# Shaping a minibinder against a homing endonuclease domain

Our target is a LAGLIDADG homing endonuclease domain-containing protein from the Microgenomates group, possibly just one domain of it.

Here is the target: MRTISRKDLSREKLGFFLAGFVEGEGSFNVSLRRKADYKVSWQVVMSFNVSQKDPTLLYLLQKELGCGIIKVRKIDNLYSYDTTNPKDIIQKVIPYFQKYPVISISKQKNFAIFCAIAQLMDKGEHRNLIGLRKIIELRETINEGKGRTRKYGIKDVFST

And here is our starting binder, 64 residues long: RVRRRRRDGDDDDDDDYYYVEFDPEVAEEFLRWFDERFPDLSPEEVYRNSHRLAREFLDRLRRR

The two are predicted to dock like this:
Amino acid sequence: MRTISRKDLSREKLGFFLAGFVEGEGSFNVSLRRKADYKVSWQVVMSFNVSQKDPTLLYLLQKELGCGIIKVRKIDNLYSYDTTNPKDIIQKVIPYFQKYPVISISKQKNFAIFCAIAQLMDKGEHRNLIGLRKIIELRETINEGKGRTRKYGIKDVFST
Amino acid sequence: RVRRRRRDGDDDDDDDYYYVEFDPEVAEEFLRWFDERFPDLSPEEVYRNSHRLAREFLDRLRRR
């Protein structure tokens, strides 16, 4: 019996399984945090997050990506996988879901915008007002009315 | 154990959390089960059925 491709086939199916799981349960987020001591007064935080009542599939995700943390919310025992480290996002998370892409049009668009913002941040564009405006304008298009509650938007950052 | 710094942002979250160490054998166990259970599914079929497959794995792993 040949099993040479068994691990490779399993890895490919695992990739598509996780992509489908992330399509329904995952979130690629771009958050704004007020930081009075920053030169531009705002921090841009990219994150990838998945929440579940059971940690088993989050362990699978963590192992396969090779990054991220798993935490449990004390009040209701909700498990969350989170990646916020910029290097891990650029080097591990984004390449994985470029290889195993989400399929829906809206999720493809959101992921593409997330990747565009990651690229700008990797170049340091978030550290000046011109680059920050570009990033926030892109971020506004991610939430086509479907994102989690957003505390801050472009008008909060730029009073225009 | 360390208290989280107070934040003011979109991802502001004052809930308390534990951090959990992962179980590295879970991924290998999933892969073995998955290949044995559903060998004929295509990658596209796996994608479309991922939520159902996840429930089946968790239910059967926990029960038997």
């Amino acid at each position: 019996m040949r099993t040479i491709s068994r691990k490779d086939l399993s890895r490919e199916k695992l990739g598509f399984f996780l992509a489908g799981f992330v399509e329904g349960e995952g979130s690629f987020n771009v958050s704004l945090r007020r930081k009075a001591d920053y030169k531009v007064s705002w921090q841009v935080v990219m994150s990838f997050n998945v929440s579940q009542k059971d940690p088993t599939l989050l362990y699978l995700l963590q192992k396969e990506l090779g990054c991220g943390i798993i935490k449990v919310r004390k009040i209701d025992n909700l498990y969350s996988y989170d990646t916020t480290n910029p290097k891990d996002i650029i080097q591990k998370v984004i390449p994985y879901f470029q290889k195993y892409p989400v399929i829906s049009i809206s999720k493809q668009k959101n992921f593409a915008i997330f990747c565009a913002i990651a690229q700008l941040m990797d170049k340091g564009e978030h550290r000046n007002l011109i680059g920050l405006r570009k990033i926030i304008e892109l971020r506004e298009t991610i939430n086509e009315g479907k994102g989690r509650t957003r505390k801050y938007g472009i008008k909060d950052v730029f009073s225009t | 154990r360390v208290r989280r710094r107070r934040r003011d942002g979109d991802d502001d979250d004052d809930d308390d959390y534990y951090y959990v160490e992962f179980d590295p054998e879970v991924a290998e166990e999933f892969l073995r089960w998955f290949d044995e259970r559903f060998p004929d599914l295509s990658p596209e079929e796996v994608y479309r059925n991922s939520h159902r497959l996840a429930r089946e794995f968790l239910d059967r792993l926990r029960r038997r």

Let's walk along the site. The binder's acidic loop lies against the target's Arg33, Arg34 and Lys151. Its strand pairs with the target's backbone from Ile70 to Lys74, and its two helices cover a largely hydrophobic face around the target's Phe17 and Tyr59.

Nothing here has been tested at the bench: a model predicts every structure and every effect on binding. A script picks the mutations, always in the binder. Each variant is built on the running best, and its mutations carry forward only if it comes out ahead.

## 1. L31M

We begin in the binder's first helix, where Leu31 rests on target Ser10 and Leu14. Set against the running best, the predicted affinity of L31M comes out about even. Methionine keeps both contacts, so either flexible or branched hydrophobic bulk seems to serve.

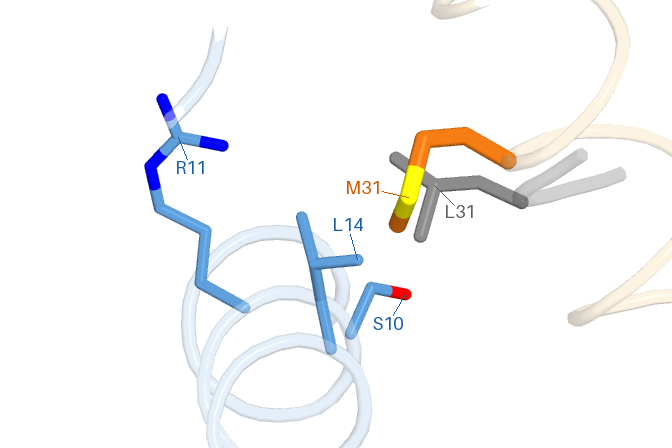
L31M near target Ser10, Arg11 and Leu14, with the old side chain gray, the new one orange and target residues blue. Throughout, dashed lines are the polar contacts of just the one model drawn; the text counts only contacts that most of the models share.

## 2. Y47T

Tyr47, in the second helix, covers target Phe16, Ala19, Gly20, Val102 and Ile103, and hydrogen-bonds to Glu23 and the Ile103 backbone. For Y47T, predicted affinity stays roughly level. Threonine keeps only the Ile103 packing and adds a bond to the Phe16 backbone. The tyrosine's broad footprint apparently brings little net benefit.

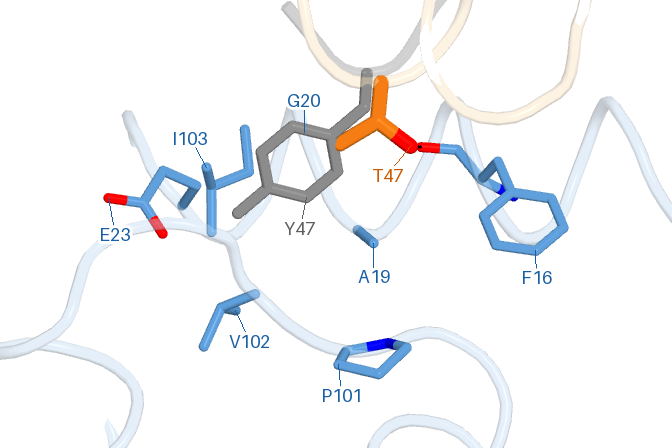
Y47T with target Phe16, Glu23 and Ile103.

## 3. D8G and S50A

Loop residue Asp8 forms salt bridges with target Arg34 and Lys151, while Ser50, in the second helix, hydrogen-bonds to the target backbone at Gly20 and Phe21. After D8G and S50A, computed affinity is about the same. Glycine makes only a backbone bond to target Ser31; alanine packs against Phe17, Gly20 and Phe21. Either the lost polar contacts matter little, or the mutations offset each other.

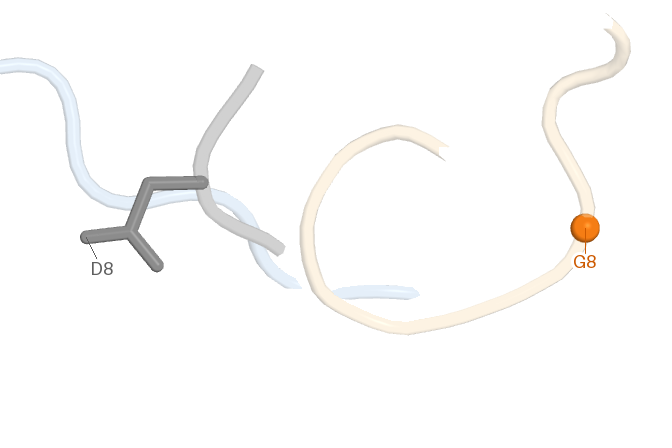
D8G, with the old binder overlaid on the new pose and no target residue near enough to draw.

## 4. P43W and Y47L

Now take Pro43, which sits on target Phe16, together with Tyr47 a helical turn away. The P43W, Y47L variant is predicted to associate less readily than the running best. The model cannot place it reliably, so contacts offer no explanation, and we cannot blame either mutation alone.

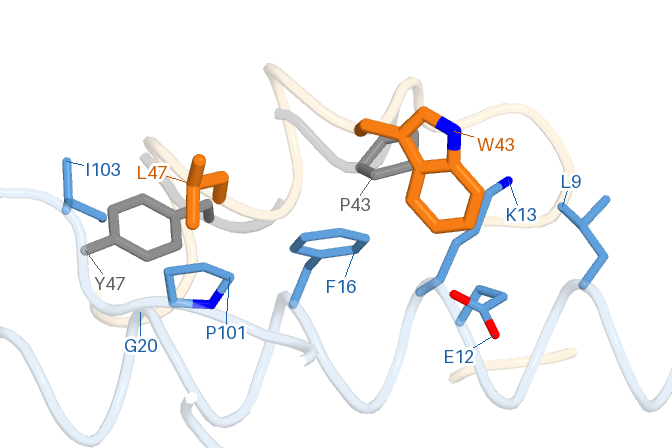
P43W and Y47L near target Lys13, Phe16 and Ile103.

## 5. E21S

Glu21, in the loop after the strand, only grazes target Tyr59. Taken on its own, E21S appears binding-neutral in the model. Residue 21 now makes a backbone hydrogen bond to Tyr59, but its side chain probably contributes little either way.

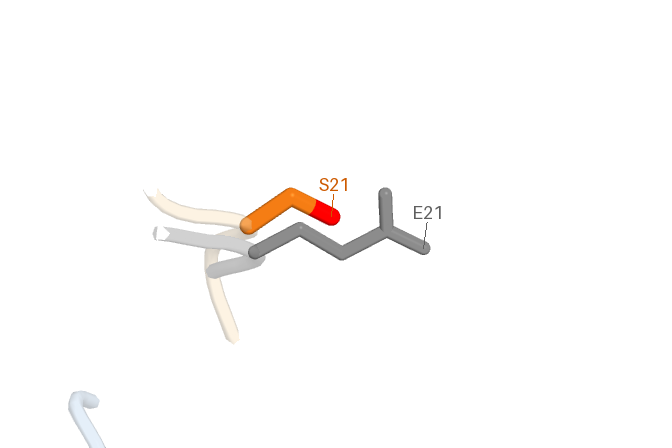
E21S, with no target residue close enough to show.

## 6. V20I

Next door, Val20 packs against target Tyr59 and pairs backbones with Ile70. V20I is expected to leave complex formation largely unaffected. Isoleucine also reaches target Val72 and Tyr79, so there seems to be room for an extra carbon, but little reward.

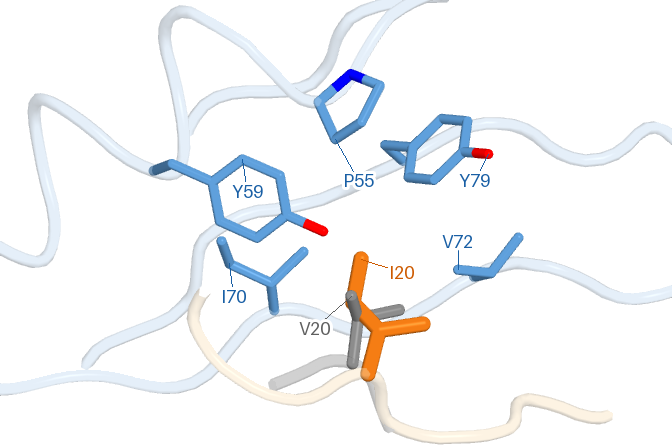
V20I among target Tyr59, Ile70, Val72 and Tyr79.

## 7. R7F and G9Q

Back in the acidic loop, Arg7 lies against target Arg33, positive beside positive, and Gly9 brushes Leu32, Arg33, Lys151 and Tyr152. With R7F and G9Q, predicted affinity comes out about even. Neither new residue holds a steady contact, and binder Asp8 loses its Lys151 salt bridge. Any relief from repulsion may be offset by a looser loop.

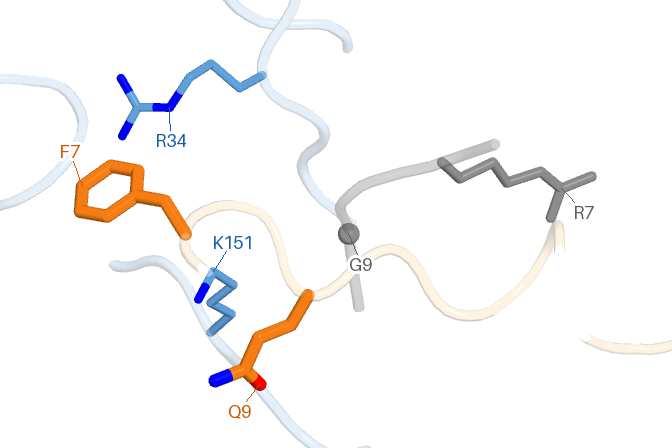
R7F and G9Q near target Arg34 and Lys151, with the old binder overlaid on the new pose.

## 8. Y47Q

We return to Tyr47, spread between target Phe16, Glu23 and Ile103. For Y47Q, predicted affinity rises, and this becomes the running best. Glutamine still packs on Phe16 and Ile103, but now hydrogen-bonds to the target's Pro101 backbone. Notice that threonine brought no such gain, so shrinking the residue is not enough. Glutamine's reach and polar tip plausibly suit this spot.

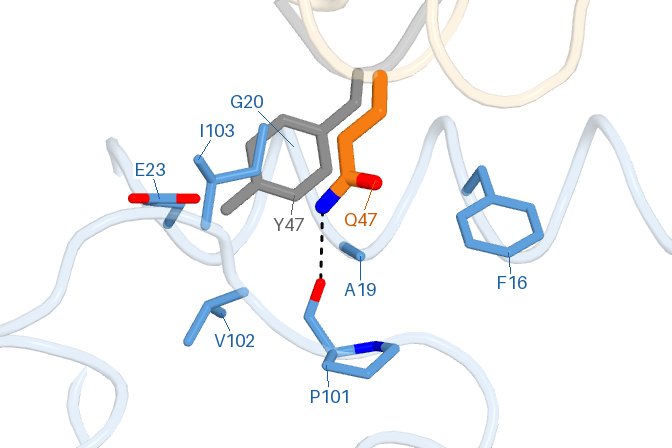
Y47Q with target Phe16, Pro101 and Ile103.

## 9. Y18A

On the strand, Tyr18 pairs backbones with target Val72 and leans on Val72 and Lys74. After Y18A, modelled affinity is essentially the same. The side-chain packing goes but the pairing survives, suggesting that the backbone does the work here.

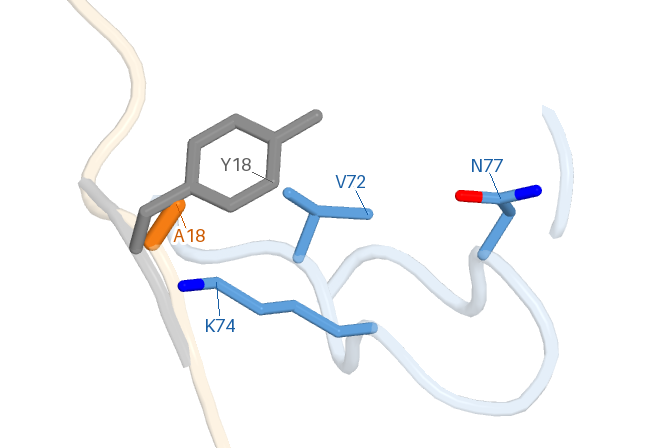
Y18A beside target Val72, Lys74 and Asn77.

## 10. R7V and G9D

Again we have Arg7, against target Arg33, and the lightly engaged Gly9. The R7V, G9D variant is predicted to associate about as readily as the running best. Valine hardly meets the target, and aspartate packs on its Lys151 and Tyr152. A more negative loop might suit these basic surroundings, but binder Asp8 and Asp11 lose packing, perhaps cancelling any benefit.

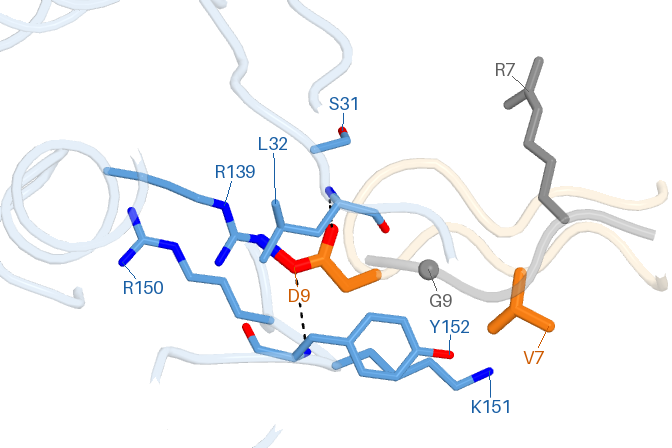
R7V and G9D near target Arg139, Lys151 and Tyr152, with the old binder overlaid on the new pose.

## 11. Y17F

Strand residue Tyr17 lies across target Lys71, Val72 and Arg73. By itself, Y17F appears neutral for predicted binding. The ring still meets Lys71 and Arg73, so the hydroxyl looks dispensable.

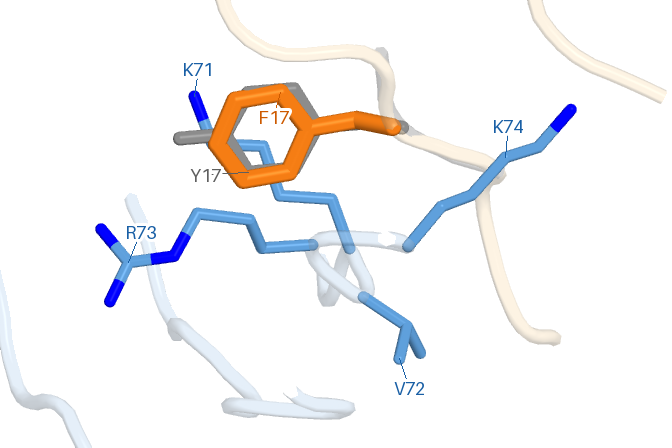
Y17F against target Lys71, Val72 and Arg73.

## 12. P43T

In the running best, Pro43 touches target Glu12 and Phe16. P43T likely leaves complex formation unaffected, according to the model. Threonine keeps both contacts and adds Lys13, so proline's rigidity seems unnecessary.

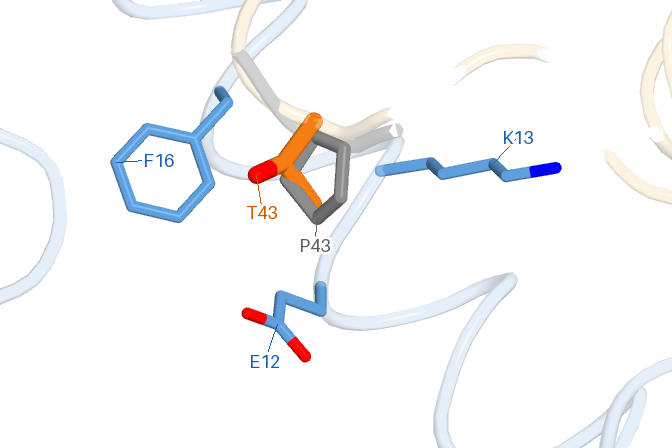
P43T with target Glu12, Lys13 and Phe16.

## 13. D15Y and F22L

Here are two loop residues: Asp15 forms a salt bridge with target Arg73, and Phe22 rests on Tyr59. With D15Y and F22L, computed affinity comes out roughly even. Tyrosine packs against target Arg73 and Ile75, and leucine against Tyr59 and Gln62. The new packing may compensate for the lost charge pair.

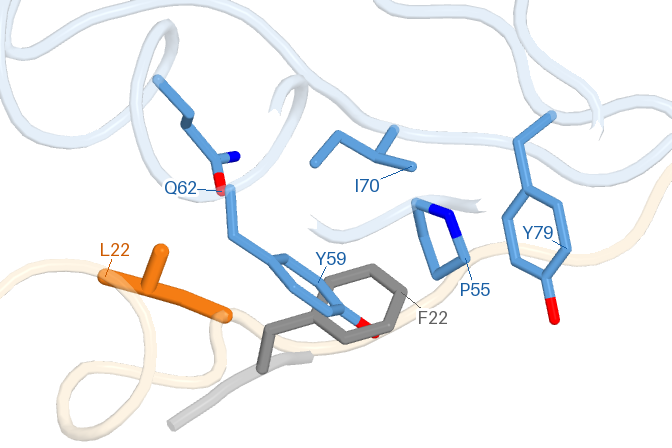
F22L near target Tyr59, Gln62 and Ile70.

## 14. D23M and H51L

Loop residue Asp23 touches target Tyr59, and His51, in the second helix, hydrogen-bonds to Glu25. For D23M with H51L, predicted affinity falls. Methionine spreads onto target Gln62 and Ile70, while leucine shifts to Phe21 and Gly24. The Glu25 bond disappears, as does binder Pro39's bond to Lys13. Greasier side chains may be poor substitutes at these polar positions, though we cannot separate the two.

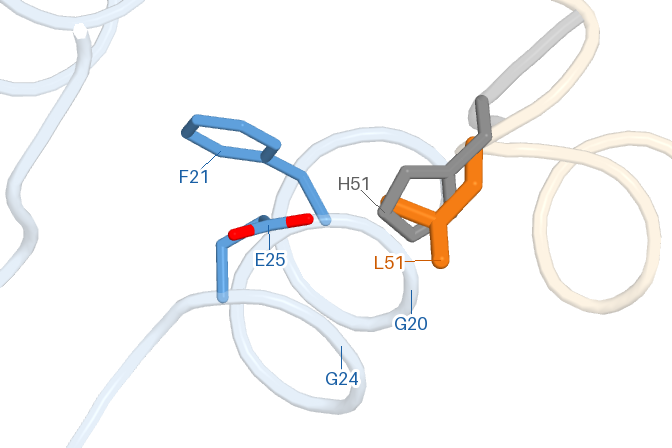
H51L near target Phe21, Gly24 and Glu25.

## 15. D16E

Just before the strand, Asp16 pairs backbones with target Lys74. After D16E, expected affinity is about the same. The longer glutamate adds a salt bridge to Lys74, but binder Asp12 loses its bridge to Lys151, possibly an even trade.

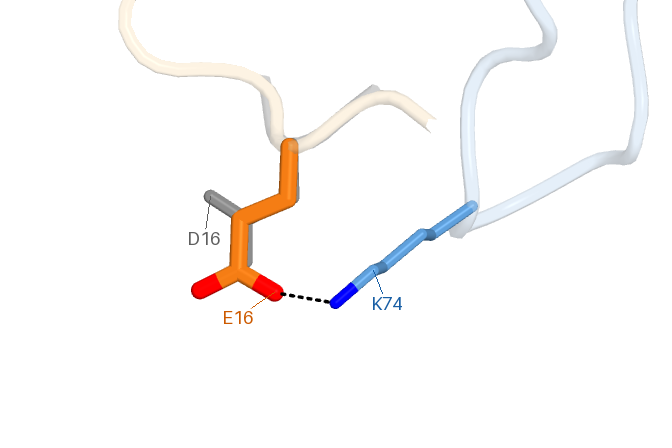
D16E beside target Lys74.

## 16. P43Y and L61Y

At opposite ends of the second helix, Pro43 touches target Glu12 and Phe16, and Leu61 touches Thr56. The P43Y, L61Y variant is modelled to associate about as readily as the running best. Both tyrosines keep those contacts, and Tyr43 adds target Lys13. The helix ends seem to have room for rings without needing them.

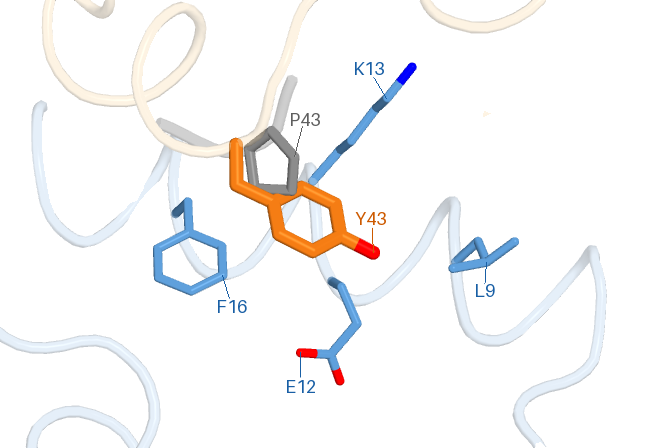
P43Y with target Glu12, Lys13 and Phe16.

## 17. P43E and S50K

Pro43, beside target Glu12, is now paired with Ser50, which nestles against Phe17 and Gly20. Taken together, P43E and S50K appear to disfavor binding strongly, and the model finds no dependable pose. We can only infer why. Lysine may be too long and charged for serine's tight spot, and glutamate may repel Glu12.

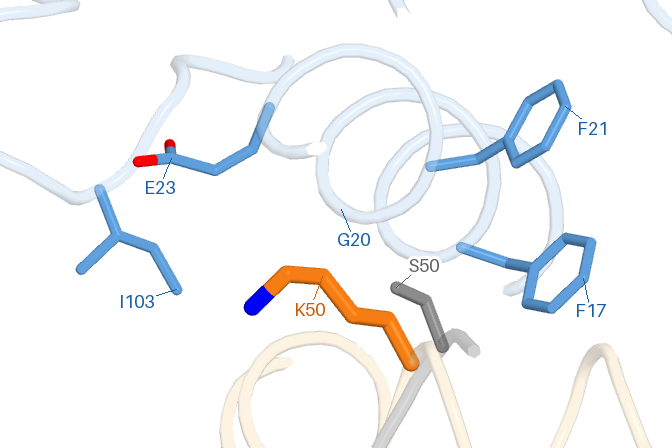
S50K near target Phe17, Gly20, Phe21 and Glu23.

## 18. F22N and S50A

Consider Phe22, on target Tyr59, and Ser50, bonded to the Gly20 and Phe21 backbone. F22N with S50A is predicted to favor complex formation, and both join the running best. Asparagine hydrogen-bonds to target Gln62 and the Tyr59 backbone, while alanine stays against Phe17 and Gly20. Those new bonds are an appealing explanation, since S50A brought no gain alongside D8G, but neither mutation is tested alone.

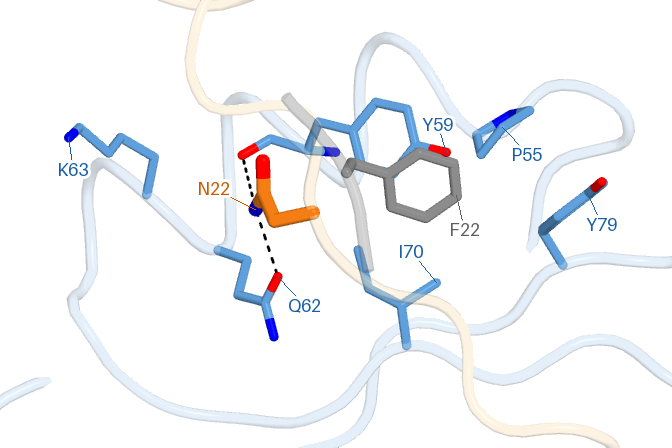
F22N with target Tyr59, Gln62 and Lys63.

## 19. Y18A and F38T

Tyr18 leans on target Val72 and Lys74, while Phe38, between the helices, scarcely reaches Lys13. With Y18A and F38T, predicted affinity comes out ahead, and we keep both. Alanine preserves the strand pairing, and Thr38 makes a backbone bond to Lys13 as binder Pro39 loses its own. The first helix gains packing on target Leu14, Leu57 and Leu60, so it may be seated better. Y18A alone was neutral on an earlier background, which points toward F38T or the combination without settling it.

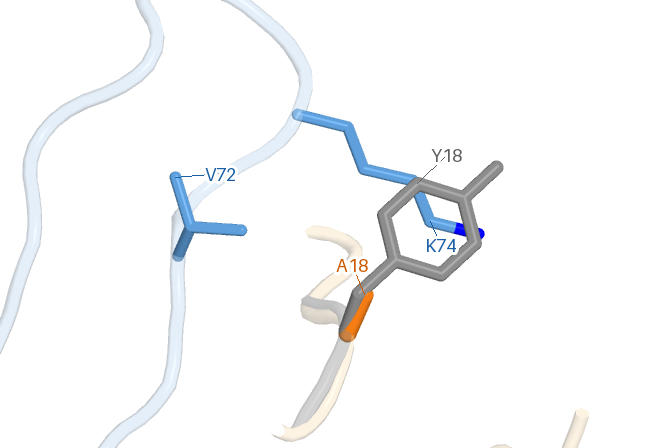
Y18A beside target Val72 and Lys74.

## What this target wants

The overall best carries Y18A, F22N, F38T, Y47Q and S50A, and is predicted to bind far better than the start, with a confidently modelled interface.

Its sequence is: RVRRRRRDGDDDDDDDYAYVENDPEVAEEFLRWFDERTPDLSPEEVQRNAHRLAREFLDRLRRR

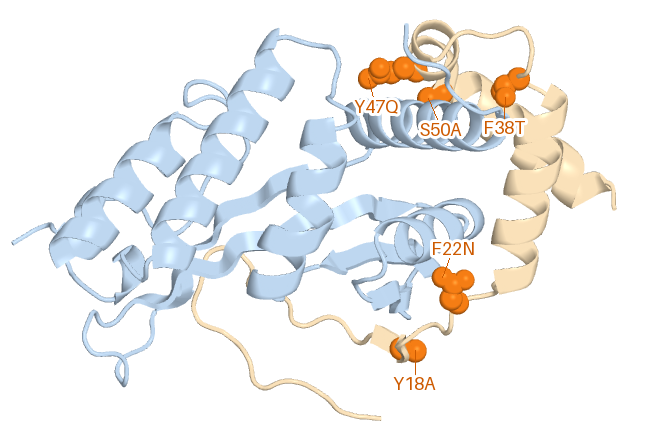
The final complex, with the target pale blue, the binder pale orange and the changed side chains as orange spheres.

So what do the predictions favor? They retain a hydrophobic core, with binder Phe30, Phe34, Val46 and Leu53 on target Phe17, although these positions were never varied. The strand holds through backbone pairing at binder positions 16, 18 and 20, and needs no ring at 18. The acidic loop complements the target's arginines and lysines, yet reshuffling its charges earns nothing.

Around the core, the predictions favor modest polar side chains. The clearest case is glutamine at binder position 47, reaching the target's Pro101 backbone. Asparagine at 22 and threonine at 38 are supported as members of pairs, as is a small residue at 50, facing target Gly20.

They argue against lysine at binder position 50 with glutamate at 43, and against the hydrophobic pairs at 23 and 51 or at 43 and 47. Above all, they favor a well-placed side chain over one that merely touches more of the target.